# Notes on a minibinder against bacterial TsaE

The starting design was a 91-residue minibinder that laid a three-stranded sheet and a helix against TsaE, a bacterial tRNA threonylcarbamoyladenosine biosynthesis protein. All structures and binding effects here came from computation, not measurement.

Target sequence: MLIATNSEKIDISLEDKTSELAKSFSRTLHKGDVVYFNGEIGVGKTTFIRHLINNLQQLNKINLTEVTSPTFNLVNEYDVGNFIIQHYDLYRLTNYKEIKNIGLFENKEEIVTLVEWPEKIKETIDNKIDLFFEYNDDLNKRYLTIKGVKNKK

Starting binder: MREEFERLARFARARGFEVVSARVLEEGDDARYFLNIRAPPGSRASVNLRTIRLEERGGVPQAEADLREHARHASAAQAPFRDLLEDFLAQ

The predicted pose of the binder on its target:
């Protein structure tokens, strides 16, 4: 069984690899988890999130939904059966003080929170998982590094 | 603009949307209004939560322009939000 728990770079250039890791990672999620998606536009963050959400929906026999980055509307919310996922995209925020007004983290113990562009957040979150998406120098390969996954039963 | 923002919140509630929060960030002559709303239960929207952000820049409200922009950016999956905003603007 593949478990997404290490800090080594993983080649995710092939979508099948991205899908495999997203599915494995989705099984580690519990209410209260916060996941930061670090990386440039187009590097594979939303693709990973789509596979993550759709895998949980499939496992829980929920109709699959179209998963896109929220962009302009800042947040999308998905029922995946055993919890609610809120998917934030902070790219369009121009003032970090706006974070307190969009509801981010206000129910975090009851949901799973996924955040694209988390560098807009100035506050420290102690119990978060960081995913780092990056291209190689030639922009033809993509890598994922995972930090902060806890080994809990 | 505060009155118009509050009217939008009431309009959304009347149409079965949940108003999760309605907030204002004021900085000098600027203000930003955040309406966090959830689509009515049983809606076929695949995206059931959205933030509507309205701005006042230099004391000048941008409400109609901002609402039209929010409606324009609504995908098919967000149709209930587009319909809400278009109905509000048609008053």
């Amino acid at each position: 069984m593949l478990i997404a728990t290490n800090s080594e770079k993983i080649d995710i250039s092939l979508e099948d690899k991205t899908s495999e890791l997203a599915k494995s990672f989705s099984r580690t999620l519990h209410k209260g988890d916060v996941v930061y998606f670090n990386g440039e536009i187009g590097v594979g963050k939303t693709t990973f999130i789509r596979h993550l959400i759709n895998n949980l929906q499939q496992l829980n026999k929920i109709n699959l939904t179209e998963v896109t980055s929220p962009t302009f509307n800042l947040v999308n919310e998905y029922d995946v059966g055993n919890f609610i996922i809120q998917h934030y995209d902070l790219y369009r925020l121009t003032n970090y003080k706006e974070i307190k007004n969009i509801g981010l983290f206000e129910n975090k113990e009851e949901i799973v929170t996924l955040v694209e562009w988390p560098e807009k957040i100035k506050e420290t979150i102690d119990n978060k998982i960081d995913l780092f998406f990056e291209y190689n120098d030639d922009l033809n390969k993509r890598y994922l590094t995972i930090k902060g996954v806890k080994n809990k039963k | 603009m505060r009155e118009e923002f509050e009217r939008l919140a009431r309009f959304a509630r009347a149409r079965g949307f949940e108003v999760v929060s309605a907030r204002v960030l004021e900085e000098g002559d600027d203000a930003r209004y955040f309406l966090n709303i959830r689509a009515p239960p049983g809606s076929r929207a695949s995206v059931n939560l959205r933030t509507i952000r309205l701005e006042e820049r230099g004391g000048v409200p941008q409400a109609e322009a901002d609402l039209r922009e929010h409606a324009r950016h609504a995908s098919a999956a967000q149709a209930p939000f587009r319909d809400l905003l278009e109905d509000f603007l048609a008053q």

The binder's third strand made a backbone hydrogen bond with target Asn73 and ran alongside Leu74, Val75 and Glu77. Its first two strands covered a helical patch of the target, including Lys97, Glu98, Asn101 and Ile102, while its second helix rested on target Phe72. Each step applied two binder mutations to the current lead, initially this design.

## Step 1: phenylalanine 34 to asparagine, histidine 70 to leucine

Phe34 lay against target Glu98, Asn101 and Ile102, and His70 against target Phe72. Compared with the current lead, the variant showed a loss of predicted affinity and was dropped. It had no reliable bound model. Losing the Phe34 ring may have uncovered the helical patch, though either mutation could have been responsible.

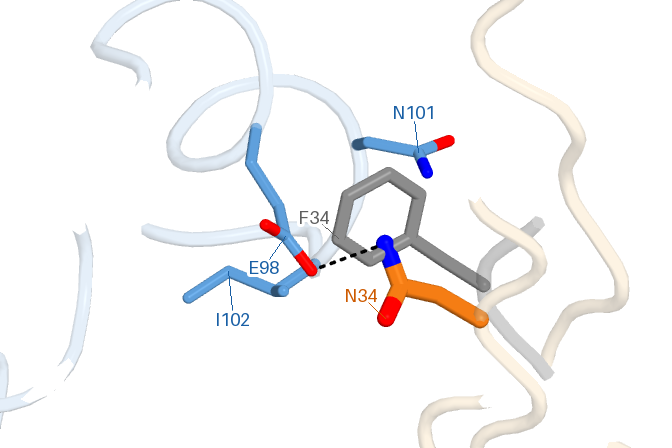
Phenylalanine 34 to asparagine, with the old side chain gray, the new one orange, and target Glu98, Asn101 and Ile102 blue. Only one of the repeated predictions is pictured each time, with dashes for its possible hydrogen bonds; only those that persist from model to model count as bonds in the text.

## Step 2: glutamate 27 to aspartate, arginine 32 to lysine

Glu27 hydrogen-bonded to target Asn95 and formed a salt bridge with Lys97; Arg32 did likewise with target Thr94 and Glu98. The mutations likely left complex formation about unchanged, and the current lead stayed. Lys32 preserved the arginine's contacts, while the shorter Asp27 held none steadily, suggesting that those of Glu27 mattered little.

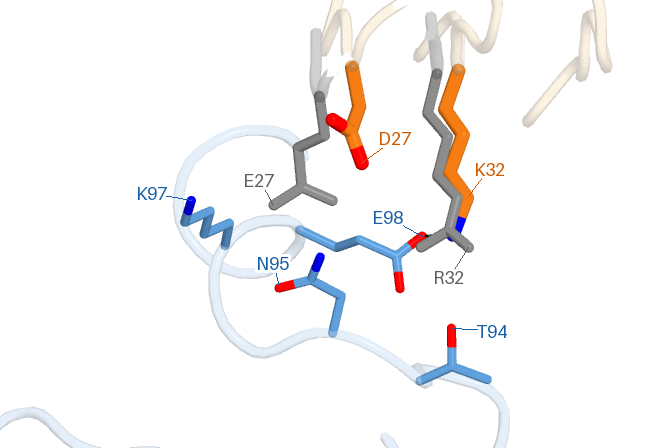
Arginine 32 to lysine and glutamate 27 to aspartate, beside target Thr94, Asn95, Lys97 and Glu98.

## Step 3: arginine 32 to asparagine, phenylalanine 34 to glutamine

Both original side chains pressed on target Glu98 from the second strand. The computed effect on binding was strongly unfavorable, and the pair was discarded. The variant could not be placed with confidence, perhaps because two smaller polar residues covered too little of the helical patch.

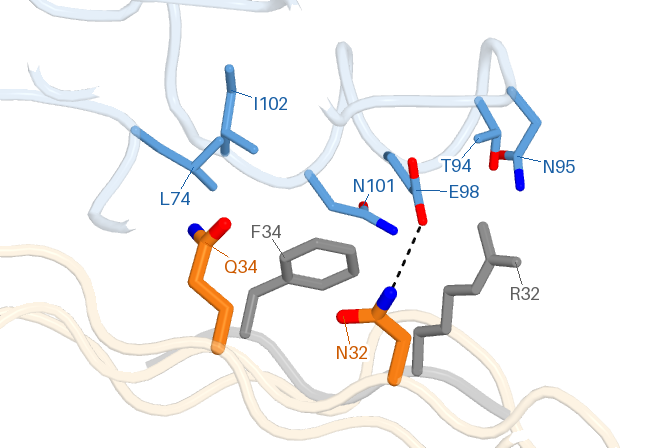
Phenylalanine 34 to glutamine and arginine 32 to asparagine, near target Thr94, Glu98, Asn101 and Ile102.

## Step 4: leucine 25 to alanine, arginine 32 to serine

Leu25 touched target Lys97 and Glu98, and Arg32 engaged target Thr94 and Glu98. The modelled interaction lost strength against the current lead, which was retained. The bound arrangement was uncertain, but shortening both side chains plausibly removed packing around target Glu98.

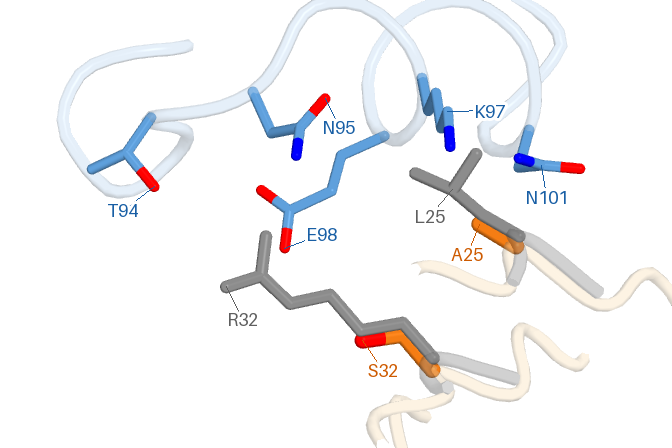
Leucine 25 to alanine and arginine 32 to serine, near target Thr94, Lys97 and Glu98.

## Step 5: arginine 50 to isoleucine, threonine 51 to isoleucine

On the third strand, Arg50 touched target Asn73, while Thr51 bonded to that residue's backbone and contacted target Leu74. The variant showed a large gain in predicted affinity and became the current lead.

Both isoleucines kept those contacts, and Ile51 also reached target Val75 and Ile102. Binder Asn48 and Asn36 gained hydrogen bonds to the backbones of target Glu77 and Ile102, respectively, although Leu49 left target Val75. Isoleucine suits strands and adds nonpolar surface, so better strand pairing and burial probably contributed, with neither mutation tested alone.

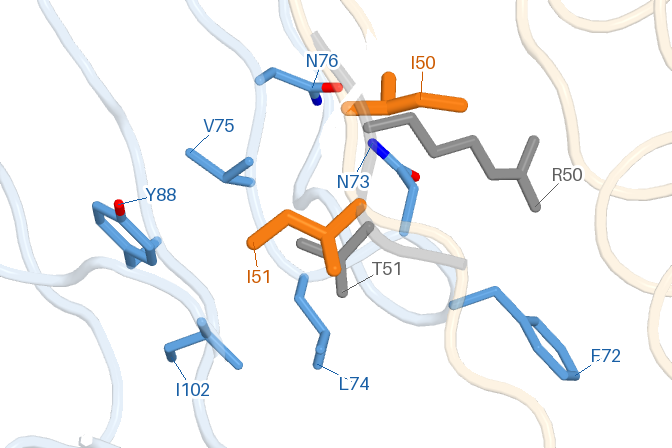
Threonine 51 and arginine 50 to isoleucine, with target Asn73, Leu74, Val75 and Ile102.

## Step 6: histidine 70 to alanine, alanine 77 to aspartate

His70 met target Phe72 and Asn73, and loop residue Ala77 grazed target Glu66. The mutations were predicted to disfavor complex formation and were not kept. Ala70 retained only the Phe72 contact. Asp77 touched target Thr65 and bonded to the Glu66 backbone, but sat near that glutamate's negative charge. Repulsion and lost packing may have outweighed the new bond.

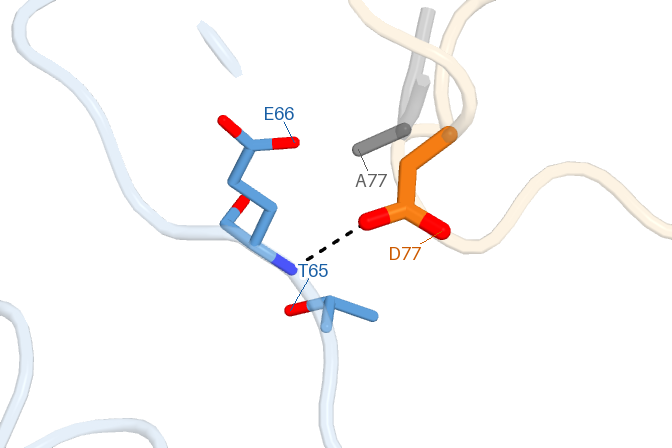
Alanine 77 to aspartate, beside target Thr65 and Glu66.

## Step 7: serine 46 to glycine, alanine 90 to arginine

Loop residue Ser46 rested on target Thr65; Ala90, in the third helix, had no lasting target contact. The computed effect on binding was strongly favorable, making this variant the current lead. Gly46 only brushed target Thr65, Glu77 and Tyr78, and Arg90 found no steady partner, so the contacts did not explain the gain. Glycine may have eased the turn into the third strand.

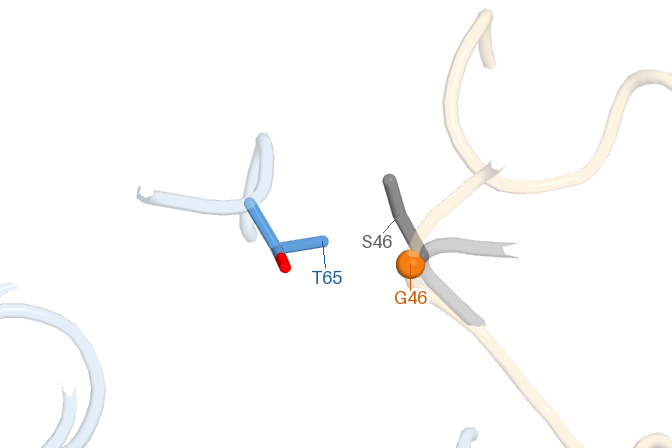
Serine 46 to glycine, beside target Thr65.

## Step 8: alanine 45 to leucine, glutamate 69 to aspartate

Ala45 skimmed target Thr65 from a loop, and Glu69 leaned on target Phe72 from the second helix. The modelled interaction was weaker than that of the current lead, so neither mutation was kept. Both replacements made the same contacts as before, leaving the cause unclear, although aspartate generally suits helices less well than glutamate.

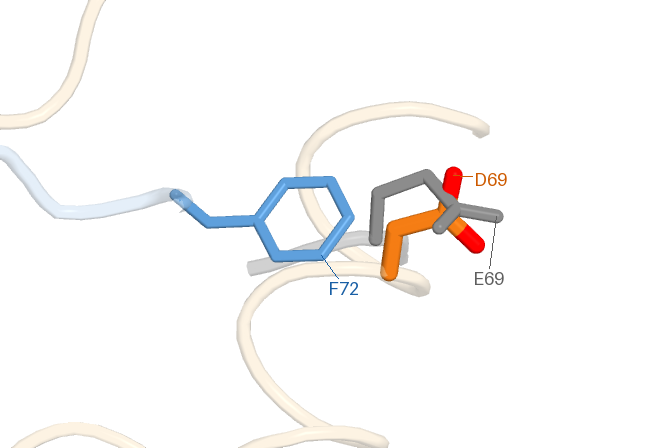
Glutamate 69 to aspartate, beside target Phe72.

## Step 9: arginine 32 to glutamate, asparagine 36 to aspartate

Arg32 paired with target Glu98 and Thr94, and Asn36 bonded to the backbone of target Ile102. Predicted affinity fell far below that of the current lead, which stayed. Glu32 put a negative charge beside target Glu98, and Asp36 lost the backbone bond. Binder Arg53 also lay near the like-charged target Arg92. Repulsion and the loss of a hydrogen-bond donor were plausible causes.

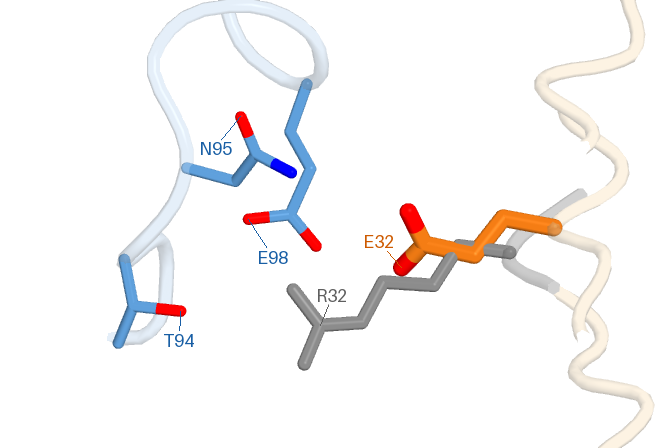
Arginine 32 to glutamate, with target Thr94, Asn95 and Glu98.

## Step 10: leucine 49 to isoleucine, isoleucine 51 to lysine

Leu49 lay against target Glu77 and shared a backbone bond with it, while Ile51 nestled among target Leu74, Val75 and Ile102. The mutations were predicted to disfavor complex formation strongly and were dropped. No dependable complex emerged. Burying a lysine charge in that nonpolar cluster was the likelier problem, though position 49 may have contributed.

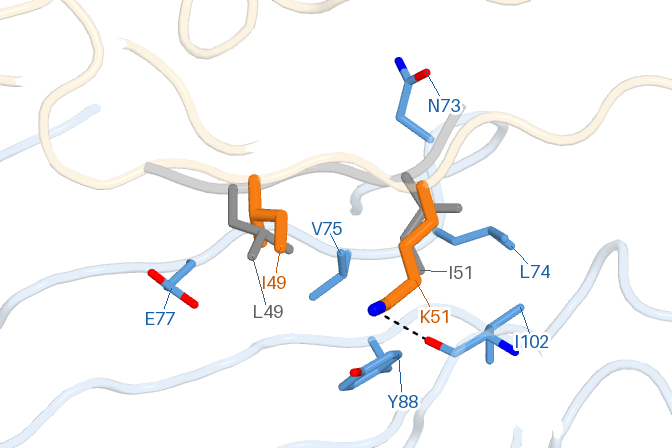
Isoleucine 51 to lysine and leucine 49 to isoleucine, with target Leu74, Val75, Glu77 and Ile102.

## Step 11: alanine 45 to tyrosine, leucine 49 to arginine

Ala45 scarcely reached target Thr65, and Leu49 paired with target Glu77. The computed effect on binding was unfavorable, leaving the current lead in place. Tyr45 remained peripheral, while Arg49 kept the leucine's contacts and added a salt bridge to target Glu77. Binder Asn36 lost its bond to target Ile102, a cost the new charge pair may not have repaid.

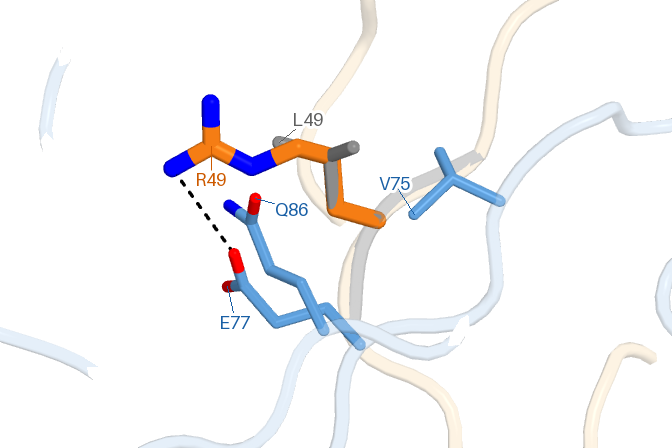
Leucine 49 to arginine, near target Val75, Glu77 and Gln86.

## Step 12: leucine 49 to tyrosine, isoleucine 51 to tryptophan

Leu49 and Ile51 made backbone bonds with target Glu77 and Asn73, respectively. The modelled interaction lost much strength against the current lead, and the variant was set aside. Trp51 touched target Val75, Asn101 and Ile102 and bonded to the Ile102 backbone, while Tyr49 still met target Glu77. Both original backbone bonds disappeared, however, suggesting that the bulky rings pushed the strands apart.

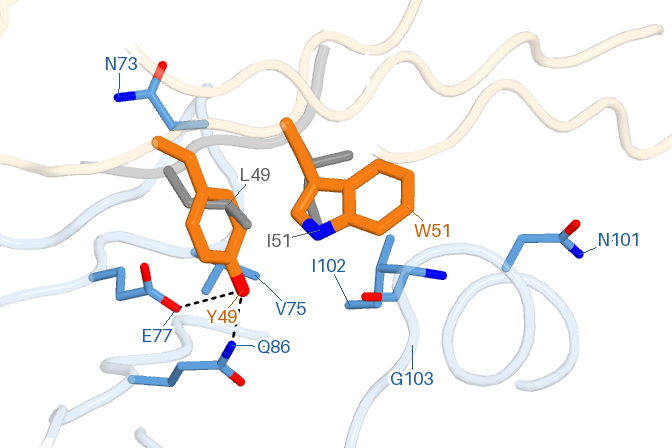
Isoleucine 51 to tryptophan and leucine 49 to tyrosine, with target Asn73, Val75, Glu77 and Ile102.

## Step 13: arginine 32 to tryptophan, glutamate 55 to arginine

Arg32 held target Thr94 and Glu98, whereas Glu55, on the third strand, had no regular target partner. The variant gained predicted affinity and became the current lead. Trp32 traded the hydrogen bond and salt bridge for packing against target Asn95 and Glu98, and Arg55 made no steady contact. Binder Arg53 newly touched target Leu74, and His70 bonded to target Asn73. Broad coverage at position 32 may have mattered more than charge pairing, though Arg55 could have helped indirectly.

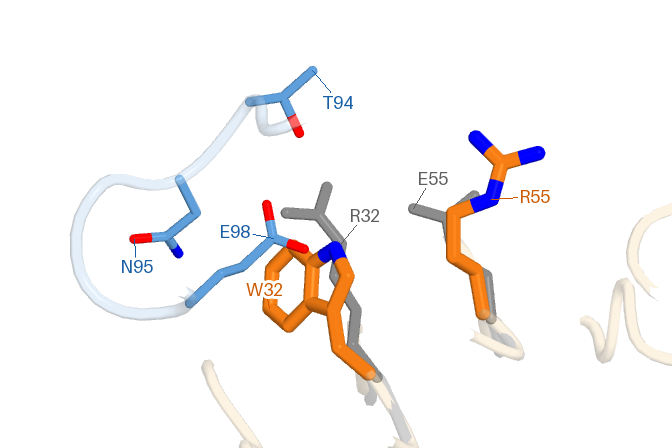
Arginine 32 to tryptophan and glutamate 55 to arginine, with target Thr94, Asn95 and Glu98.

## Step 14: valine 24 to leucine, isoleucine 50 to methionine

Val24 grazed target Asn101 from the first strand, and Ile50 rested on target Asn73. The pair was predicted to hinder complex formation severely and was discarded. The replacements kept those contacts, but binder Phe34 left target Leu74, and Asn36 and Leu49 lost their bonds to the target backbone. Removing two beta-branched residues may have loosened the sheet.

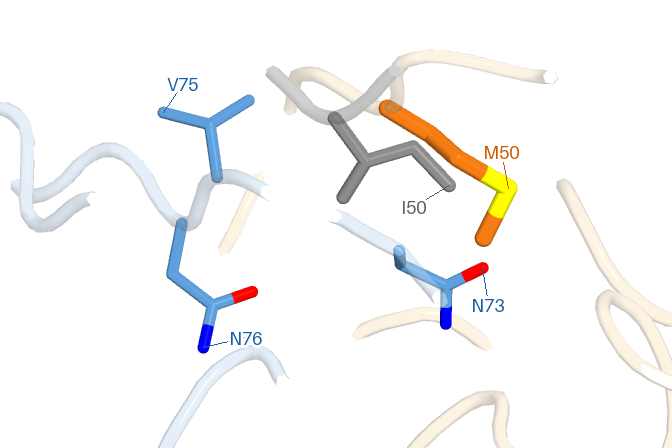
Isoleucine 50 to methionine, near target Asn73, Val75 and Asn76.

## Step 15: valine 47 to serine, arginine 53 to phenylalanine

Loop residue Val47 touched target Asn76 and Tyr78. Arg53, on the third strand, contacted target Leu74, bonded to the Arg92 backbone and formed a salt bridge with Glu98. The computed effect on binding was strongly unfavorable, and the current lead stood. Ser47 hydrogen-bonded to target Asn76 and Glu77 but left Tyr78, and Phe53 lay against target Leu93 and Glu98. These contacts apparently could not replace the arginine's polar bonds and the valine's packing.

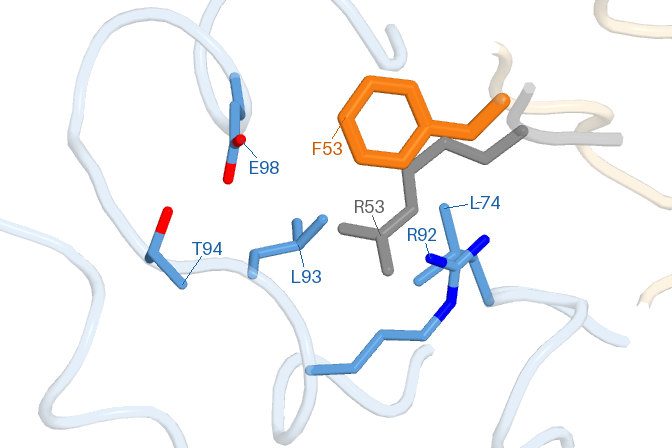
Arginine 53 to phenylalanine, with target Leu74, Arg92, Leu93 and Glu98.

## The resulting design

The best design came from step 13 and was predicted to bind far better than the start. It carried Ile50 and Ile51 from step 5, Gly46 and Arg90 from step 7, and Trp32 and Arg55.

Final binder: MREEFERLARFARARGFEVVSARVLEEGDDAWYFLNIRAPPGSRAGVNLIIIRLRERGGVPQAEADLREHARHASAAQAPFRDLLEDFLRQ

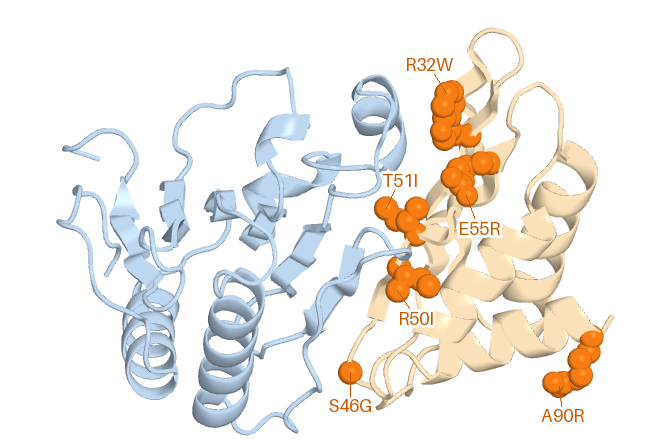
The final complex, with the target pale blue, the binder pale orange and the side chains differing from the start as orange spheres.

## What TsaE wanted from a binder

The predictions favored a binder strand whose residues 48, 49 and 51 paired with the backbone of target Glu77 and Asn73. Isoleucines at 50 and 51 fared best, the latter fitting against target Leu74, Val75 and Ile102, with glycine at 46 in the preceding loop.

Over the target's helical patch, they favored large side chains at binder positions 32 and 34, arginine at 53 beside target Glu98, and a hydrogen-bond donor at 36. Binder Glu69, His70 and His73 covered target Phe72.

Because mutations came in pairs, these preferences remained inferences. The predictions disfavored acidic residues facing target Glu98 or Glu66, smaller side chains over the helical patch or target Phe72, charge or a bulky ring at binder position 51, and changes that cost backbone hydrogen bonds between the strands.